Interviewer: The site on this winged helix-turn-helix transcriptional regulator from Bacteroidota mixes exposed hydrophobic side chains with charged ones. How does a nanobody cover the first kind without burying the second unpaired?

The target sequence is MAMIMEIIGGKWKPCLIHNIWHGHRRPSELQRLNPKASRRVLYQQLQELEEHGIIERVVYPVLPPKVEYFLTELGNSLLPVISVMDEWGAQYLSNPSKQPLLSKEV

The starting nanobody is QVQLQESGGGLVQAGGSLRLSCTYSGQISNITLMGWFRQAPGKERETVATIVLRHNHIQYADAVKGRFTISRDNAKDTVYLEMNSLKPEDTAVYYCASVERLSLDDYRVNWGQGTQVTVSS

Predicted complex (target, then binder):
């Protein structure tokens, strides 16, 4: 458990893996999808995922510079784990005791 | 380091077809991306097509979508650009490029010598 948390243990890391899997690969796009993350924290978590071999950074030789992230083979092997986390979270949020009470505006 | 060898340019009439080849050699295990780029006289070099090798992820410039196809032959360490329905505005010097990853934060771009493609009307 402690070792896996070293790899994916960060508020945004599962979201970033999921975003990249769905084809959102540019740093600016990943930031837009995670607006509550500071730029510094988001880039730090991307760097940590890269250091652990979960994602790889691809540089395009153009001006202005273009960078995209891709899941490695190891990163793809985490997708079942991320999917179970998403499914559990979705069911947790759909629990009636979690619904906003008295939301009369639709 | 990576060495690039381009071939296949030439003169062709509008509506014609041409295939460019780029053979890469040397320390090729670190190559993350191969691509074709072009530069017309008086214009900046622009992307034509790229392929991220490990993921087979391909992107095209809008101007060539549906007419050009990038592909690779892993057995020959070669990337191709199949150019169909050529137009005079496709006239340019075409360059092959490779991007190597040297370390986590460091990469190297290698450029081919270029091959002239001329499309006459």
């Amino acid at each position: 458990m402690a070792m896996i948390m070293e790899i994916i243990g960060g508020k945004w890391k599962p979201c970033l893996i999921h975003n990249i899997w769905h084809g959102h690969r540019r740093p600016s796009e990943l930031q837009r999808l995670n607006p509550k993350a500071s730029r510094r924290v988001l880039y730090q978590q991307l760097q940590e995922l890269e250091e652990h071999g979960i994602i790889e950074r691809v540089v395009y030789p153009v001006l202005p510079p273009k960078v995209e992230y891709f899941l490695t083979e190891l990163g793809n092997s985490l997708l079942p784990v991320i999917s179970v986390m998403d499914e559990w979270g979705a069911q947790y949020l759909s629990n009636p005791s979690k619904q906003p009470l008295l939301s009369k505006e639709v | 380091q990576v060495q690039l060898q381009e071939s296949g340019g030439g003169l062709v009439q509008a509506g014609g077809s041409l295939r460019l080849s780029c053979t890469y050699s040397g320390q090729i295990s670190n190559i993350t991306l191969m691509g074709w780029f072009r530069q017309a006289p008086g214009k900046e070099r622009e992307t034509v097509a790229t392929i991220v090798l490990r993921h087979n992820h391909i992107q095209y410039a809008d101007a060539v979508k549906g007419r050009f196809t990038i592909s690779r032959d892993n057995a020959k360490d070669t990337v191709y650009l199949e150019m169909n329905s050529l137009k005079p505005e496709d006239t340019a010097v075409y360059y092959c490029a490779s991007v190597e990853r040297l370390s986590l934060d460091d990469y190297r771009v290698n450029w081919g010598q270029g091959t002239q493609v001329t499309v006459s009307s």

Designer: Every structure here, and every gain, loss or tie, is a computational estimate rather than a measurement. Numbering is sequential along each chain, with no antibody scheme. Replaced residues always belong to the binder, and the residues they touch to the target. Each trial is compared with the parent, the best design so far.

Interviewer: The first trial combines p.Thr50Pro and p.Val52Leu in CDR2 with p.Tyr107Ile in CDR3. Thr50 rests on Tyr60, Val52 on Val58 and Phe70, and Tyr107 on Val59. If these were the only differences, would predicted binding stay the same?

Designer: No, it would decrease. The new residues keep those partners and Leu52 adds Tyr60, but the binder's Leu33 loses Val58 and its Gln59 loses a hydrogen bond to Lys66. Despite gains elsewhere, the fit may be disturbed.

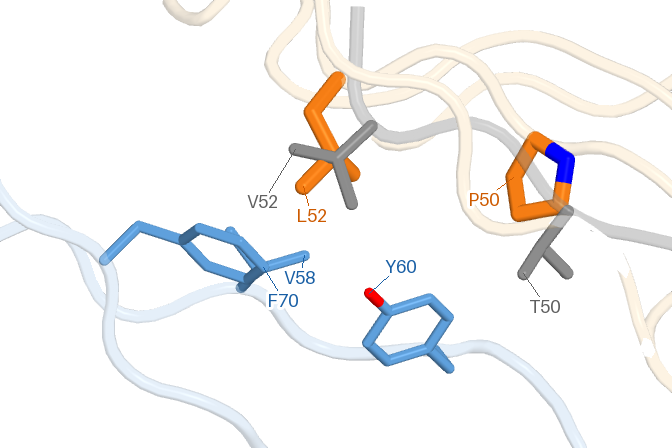
Binder replacements p.Val52Leu and p.Thr50Pro beside Val58, Tyr60 and Phe70, with old side chains gray, new ones orange and target residues blue. Dashes in these pictures mark polar contacts in a single prediction; the description keeps to bonds found in a majority of the models.

Interviewer: Next come p.Arg54Asn, p.His57Tyr, p.Leu104Ile and p.Val109Thr. Arg54 forms a salt bridge with Glu56, His57 touches Phe70, Leu104 lies against Glu50 and Glu51, and Val109 against Pro61. Harmful or helpful to the modelled complex?

Designer: Helpful, and this becomes the parent. Asn54 hydrogen-bonds to Glu56, Tyr57 reaches Arg25 as well as Phe70, and Ile104 and Thr109 keep the old partners. A neutral donor seems adequate for Glu56, though no single replacement can take the credit.

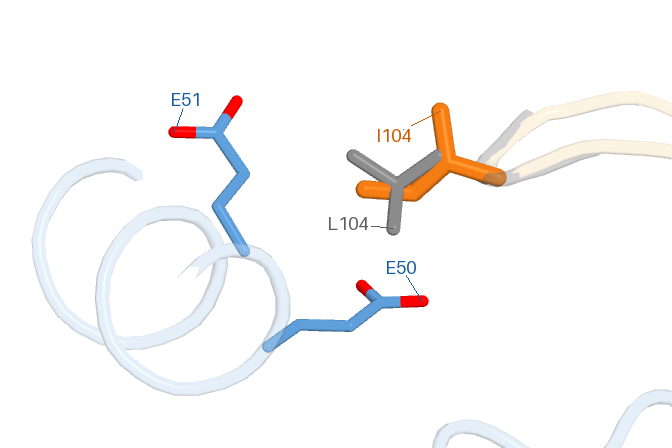
p.Leu104Ile beside the target's Glu50 and Glu51.

Interviewer: Take p.Thr32Val, p.Asn54Gly and p.Tyr57Phe. Thr32, in CDR1, grazes Glu56, Asn54 bonds to it, and Tyr57 touches Arg25 and Phe70. A predicted improvement or regression?

Designer: A large regression. Phe57 keeps both partners, but Val32 and Gly54 make no lasting contact. Withdrawing polar groups from around the Glu56 carboxylate is a plausible cause.

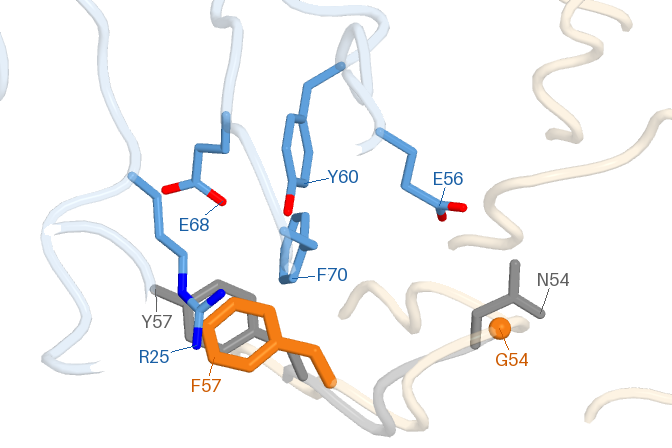
p.Tyr57Phe and p.Asn54Gly with the target's Arg25, Glu56 and Phe70.

Interviewer: The binder's Gln59, in CDR2, hydrogen-bonds to Tyr60 and Lys66. True or false: p.Gln59Leu weakens predicted binding.

Designer: False; it barely shifts, and the parent stays. Leu59 packs against Tyr60 instead, which may offset the lost bonds.

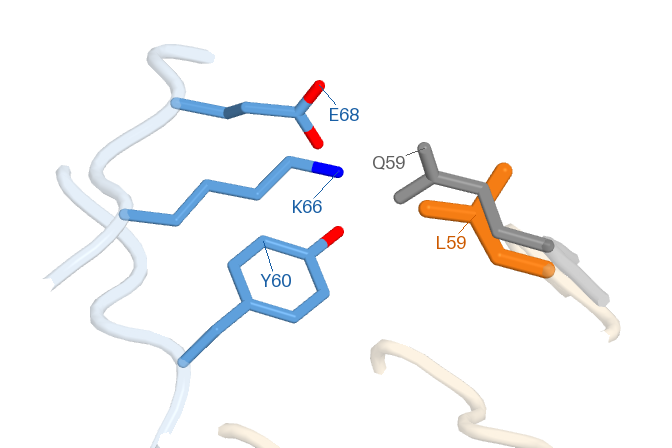
p.Gln59Leu among the target's Tyr60, Lys66 and Glu68.

Interviewer: Now p.Ile28Thr, p.Tyr57His and p.Ile104Leu. Ile28 has no stable partner, Tyr57 meets Arg25 and Phe70, and Ile104 meets Glu50 and Glu51. Suppose I say they impair modelled recognition. True?

Designer: Not true; it holds steady, and the parent is kept. Thr28 stays clear of the target, His57 keeps only Phe70, and Leu104 covers both glutamates. Either isomer seems able to lie along their side chains.

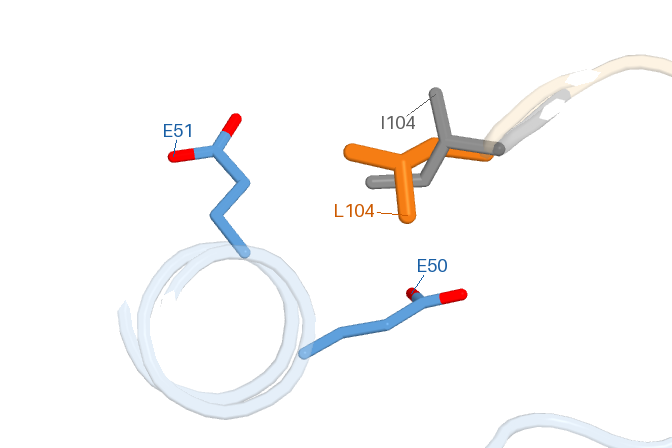
p.Ile104Leu next to the target's Glu50 and Glu51.

Interviewer: Consider p.Leu33Ile, p.Thr50Ile, p.Tyr57Ile and p.Tyr107Pro. Leu33 touches Val58 and Tyr60, Thr50 touches Tyr60, and Tyr57 touches Arg25 and Phe70. Tyr107 lies on Val59 and bonds to the backbone of the target's Arg57. Would predicted binding be unchanged?

Designer: No, it would fall steeply, with no reliable pose. Two rings and a hydrogen-bond donor disappear together, and proline constrains CDR3; any of these could matter.

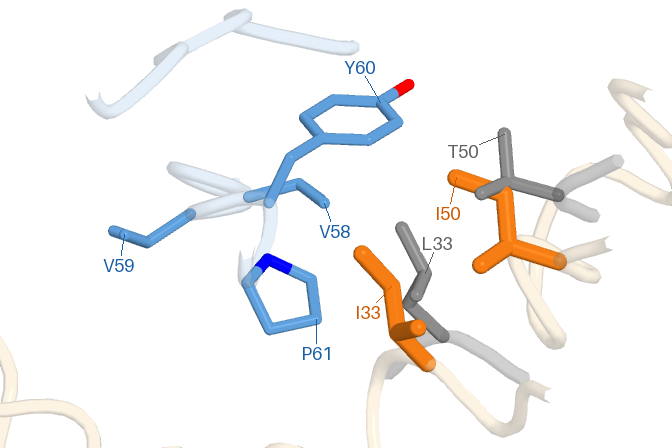
p.Leu33Ile and p.Thr50Ile near the target's Val58, Val59, Tyr60 and Pro61.

Interviewer: The same four residues, which cover the Val58 to Tyr60 stretch and Phe70, now undergo p.Leu33Phe, p.Thr50Arg, p.Tyr57Arg and p.Tyr107Arg. Is the predicted effect harmful or helpful?

Designer: Very harmful, and the binder cannot be placed with confidence. Although the site has acidic residues, these arginines would probably face its hydrophobic parts, where charge is costly to bury.

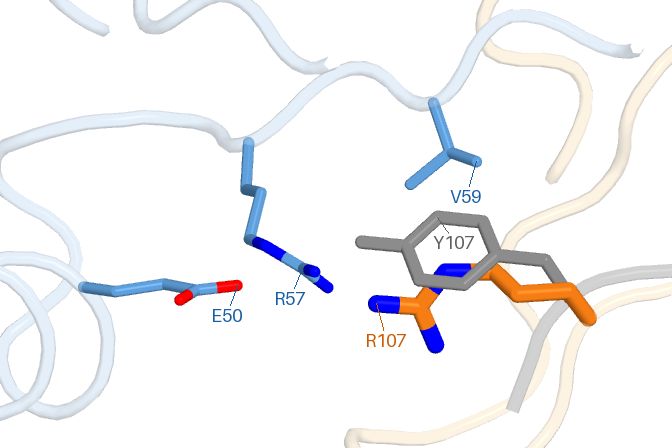
p.Tyr107Arg, laid onto the parent's pose, near the target's Glu50, Arg57 and Val59.

Interviewer: What about p.Val52Ile, p.Val99Gly and p.Arg101Gly? Val52 sits on Val58 and Phe70. In CDR3, Val99 touches Pro61 and Arg101 pairs with Glu50. Improvement or regression in the predictions?

Designer: A severe regression, without a trustworthy pose. The glycines remove a hydrophobic contact and a salt bridge, and may loosen the loop as well.

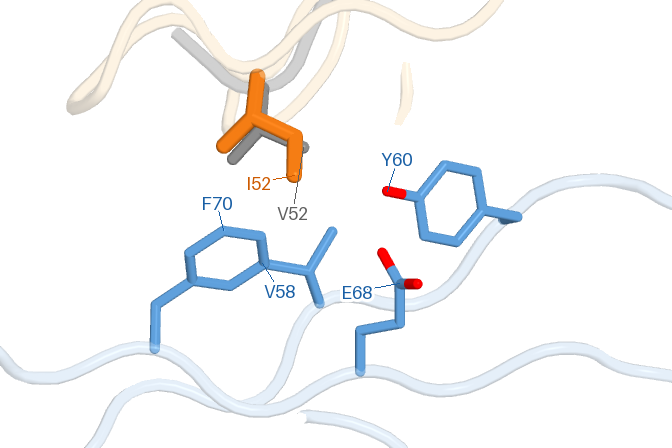
p.Val52Ile, superimposed on the parent's pose, near the target's Val58, Tyr60 and Phe70.

Interviewer: True or false: p.Tyr57Gly alone, removing the CDR2 ring that meets Arg25 and Phe70, makes a weaker predicted binder.

Designer: True, much weaker. Gly57 holds no steady contact, and new packing of the binder's Arg101 on Glu50 does not compensate. The likely cost is leaving Phe70 less covered, perhaps along with a floppier loop.

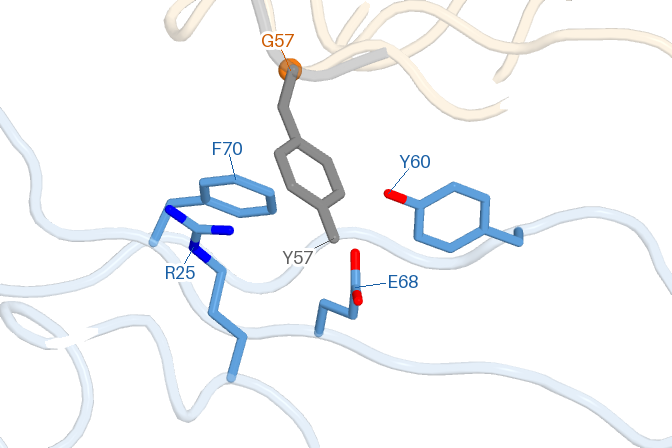
p.Tyr57Gly with the target's Arg25, Tyr60, Glu68 and Phe70.

Interviewer: Next are p.Val52Pro, p.Tyr57Arg, p.Ile104Val and p.Tyr107Leu. Val52 and Tyr57 share Phe70, Ile104 lies on Glu50 and Glu51, and Tyr107 holds Val59 and the target's Arg57 backbone. The claim is that modelled recognition suffers. True?

Designer: True, and badly; no dependable pose emerges. Proline may distort CDR2, and leucine cannot replace tyrosine's hydrogen bond, but the causes are inseparable here.

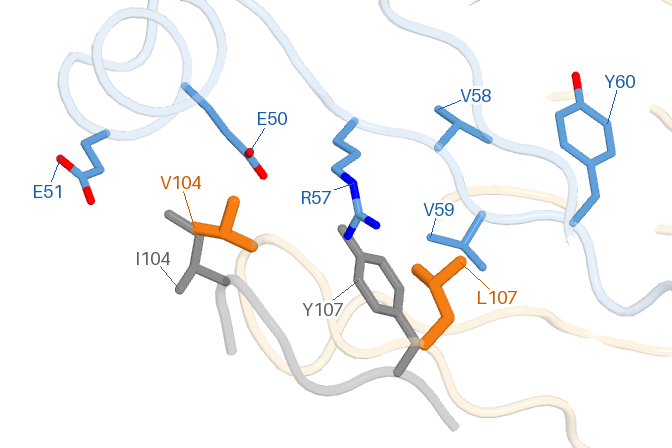
p.Ile104Val and p.Tyr107Leu, placed on the parent's pose, near the target's Glu50, Glu51, Arg57 and Val59.

Interviewer: Then p.Leu33Met, p.His55Lys and p.Arg101Gly. Leu33 touches Val58 and Tyr60, His55 bonds to Glu56 while lying on Phe70, and Arg101 pairs with Glu50. Would computed binding remain the same?

Designer: No, it would drop sharply, and the pose is uncertain. Glu50 again loses its positive partner, and lysine may struggle to copy histidine's double role as donor and flat surface.

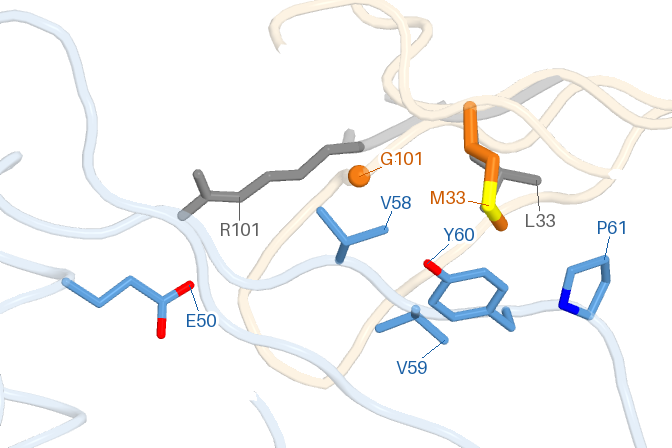
p.Leu33Met and p.Arg101Gly, overlaid on the parent's pose, with the target's Glu50, Val58 and Tyr60.

Interviewer: Here is p.Tyr57His by itself, changing the ring that touches Arg25 and Phe70. Harmful or helpful to the predicted complex?

Designer: Neither; it is roughly neutral, so tyrosine stays. His57 keeps Phe70 and gives up Arg25. Set beside the glycine result, this suggests that covering Phe70 is what counts.

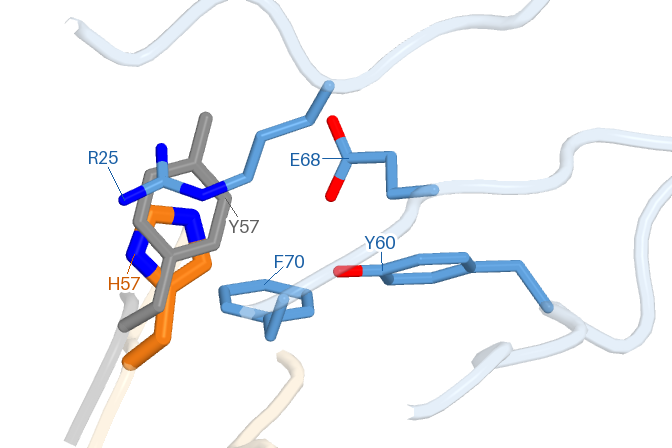
p.Tyr57His with the target's Arg25, Tyr60, Glu68 and Phe70.

Interviewer: Another trial has p.Leu33Tyr, p.Val52Gly, p.Asn54Lys and p.Tyr57Met. The old residues cover Val58, Tyr60, Phe70 and Arg25, with Asn54 bonded to Glu56. Does predicted binding improve or regress?

Designer: It regresses, and the nanobody docks differently. Tyr33 touches Ala90 and Gln91 and bonds to Ser94, while Met57 lies on Val84, Glu87 and Trp88. The backbones of Gly52, Lys54 and Met57 bond to Glu87 or Gln91. Losing the original hydrophobic fit may let this poorer arrangement take over.

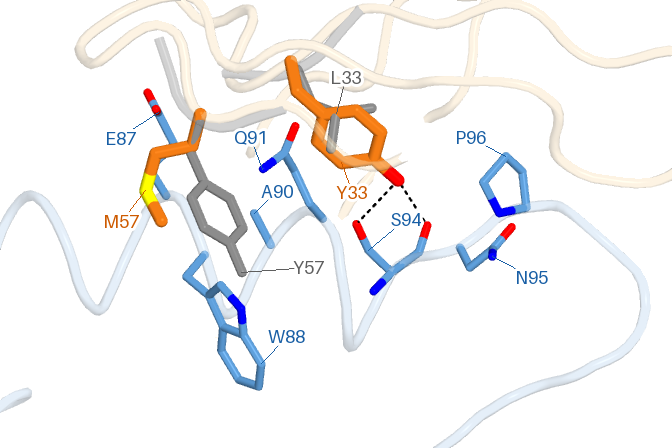
p.Leu33Tyr and p.Tyr57Met, with the old binder laid onto the new pose, near the target's Glu87, Trp88, Gln91 and Ser94.

Interviewer: Take p.Thr50Tyr, p.His55Trp, p.Gln59Tyr and p.Thr109Val. Thr50 and Gln59 meet Tyr60, Gln59 also meets Lys66, His55 meets Glu56 and Phe70, and Thr109 meets Pro61. True or false: binding is expected to weaken.

Designer: True, greatly, with no credible pose. Three larger aromatic side chains probably crowd the CDR2 face.

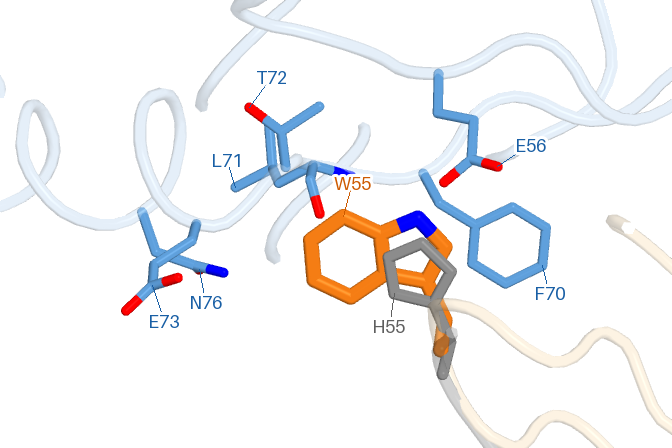
p.His55Trp, set onto the parent's pose, near the target's Glu56, Phe70 and Leu71.

Interviewer: Val99, at the base of CDR3, rests against Pro61. Say that p.Val99Phe impairs predicted recognition. Is that true?

Designer: True, and heavily; the placement becomes unreliable. Pro61 is also flanked by the binder's Phe37 and Thr109, so there is probably no room for another ring.

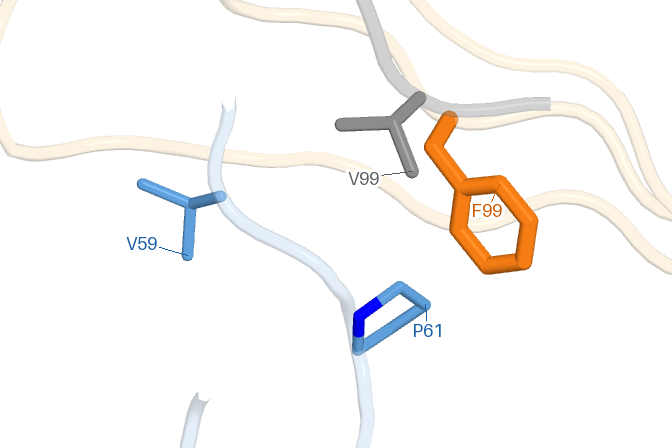
p.Val99Phe beside the target's Val59 and Pro61.

Interviewer: Thr32 only brushes Glu56. If p.Thr32Asp were the sole difference, would modelled binding stay put?

Designer: No, it would decrease greatly, leaving no convincing pose. A carboxylate beside Glu56 could be repelled. The earlier trial with uncharged valine here also fared badly, though in company, so threonine may help shape the loop too.

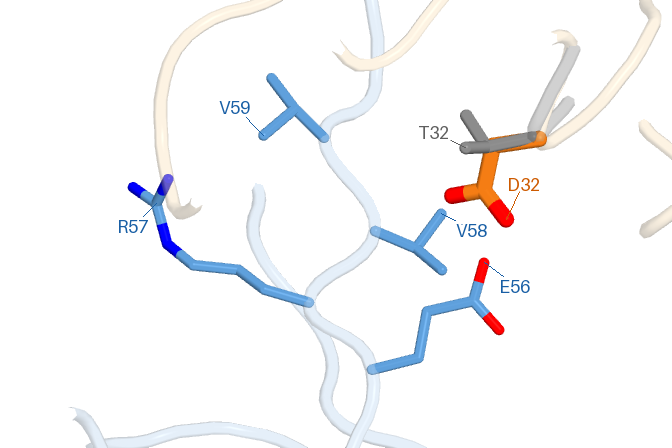
p.Thr32Asp, laid onto the parent's pose, near the target's Glu56, Arg57 and Val58.

Interviewer: Arg101 forms the CDR3 salt bridge with Glu50. Is p.Arg101Lys predicted to harm or help?

Designer: To help, and it becomes the parent. Lys101 keeps the bridge. Its smaller charged group may fit more easily, but the contacts do not explain the gain.

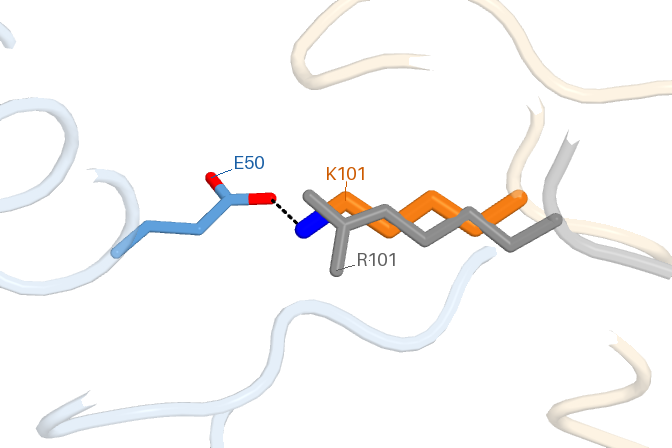
p.Arg101Lys facing the target's Glu50.

Interviewer: Now p.Met34Leu, p.Leu53Val and p.Asp105Gly, one in each CDR. Met34 and Leu53 have no regular target partner, and Asp105 just skims the target's Arg57. A predicted improvement or regression?

Designer: An improvement, and all three are carried forward. None of the new residues touches the target steadily. The effect may be indirect, through loop shape or internal packing, and cannot be assigned to any one.

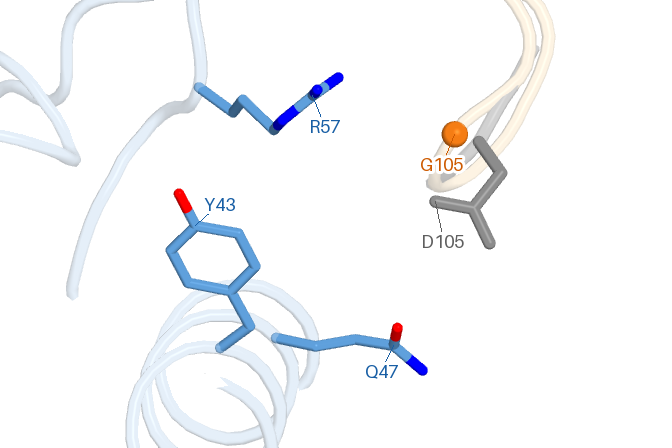
p.Asp105Gly near the target's Tyr43, Gln47 and Arg57.

Interviewer: Consider p.Val52Trp, p.Asn54Tyr, p.Ile104His and p.Tyr107Val. Val52 covers Val58 and Phe70, Asn54 bonds to Glu56, and Ile104 lies on Glu50 and Glu51. Tyr107 touches Val59 and bonds to Glu50 and the target's Arg57 backbone. True or false: predicted binding weakens.

Designer: True, by a wide margin, and no pose is secure. Tryptophan probably overfills valine's space, while Val107 cannot make tyrosine's side-chain hydrogen bonds.

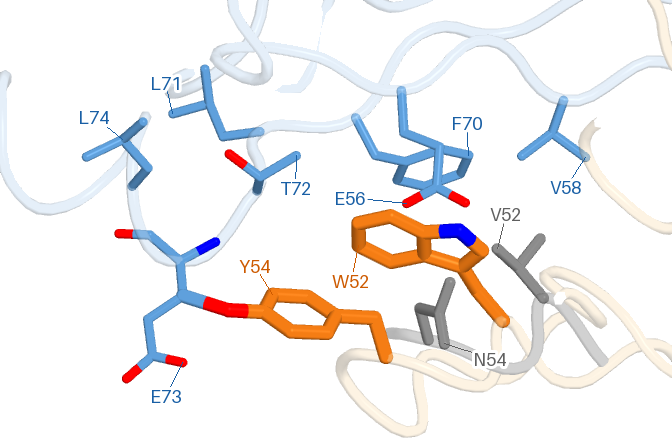
p.Val52Trp and p.Asn54Tyr, overlaid on the parent's pose, near the target's Glu56, Val58 and Phe70.

Interviewer: Which design comes out best?

Designer: The one carrying p.Met34Leu, p.Leu53Val, p.Arg54Asn, p.His57Tyr, p.Arg101Lys, p.Leu104Ile, p.Asp105Gly and p.Val109Thr. It is predicted to bind far better than the start, with a confidently modelled interface.

Its sequence is QVQLQESGGGLVQAGGSLRLSCTYSGQISNITLLGWFRQAPGKERETVATIVVNHNYIQYADAVKGRFTISRDNAKDTVYLEMNSLKPEDTAVYYCASVEKLSIGDYRTNWGQGTQVTVSS

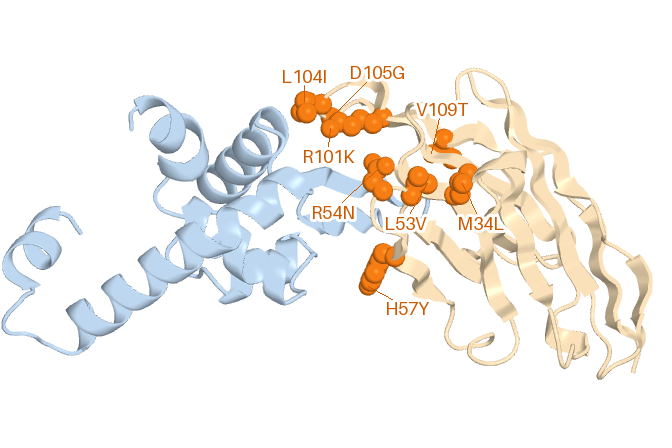
The final complex, with the target pale blue, the binder pale orange and side chains that differ from the start as orange spheres.

Interviewer: So what does this target want from a binder?

Designer: The predictions favor closely fitted cover for its hydrophobic residues. The binder's Leu33, Thr50 and Val52 serve Val58, Tyr60 and Phe70, joined on Phe70 by a ring at binder position 57, tyrosine or histidine. The target's Pro61 suits a compact Val99, surrounded by the binder's Phe37, Thr109 and Trp111.

For the acidic residues, they favor donors and a positive charge: Asn54 and His55 for the target's Glu56, and lysine over arginine at 101 for its Glu50. Tyr107 links Glu50, the Arg57 backbone and Val59 on the target, though it is never replaced alone. Binder position 59 tolerates glutamine or leucine, and 104 apparently leucine or isoleucine.

The clearest things to avoid in the binder are glycine at 57, phenylalanine at 99 and aspartate at 32. Combined replacements also argue, less directly, against crowding CDR2 with large rings, aiming arginines at the hydrophobic patch and leaving the target's Glu50 or Glu56 short of partners.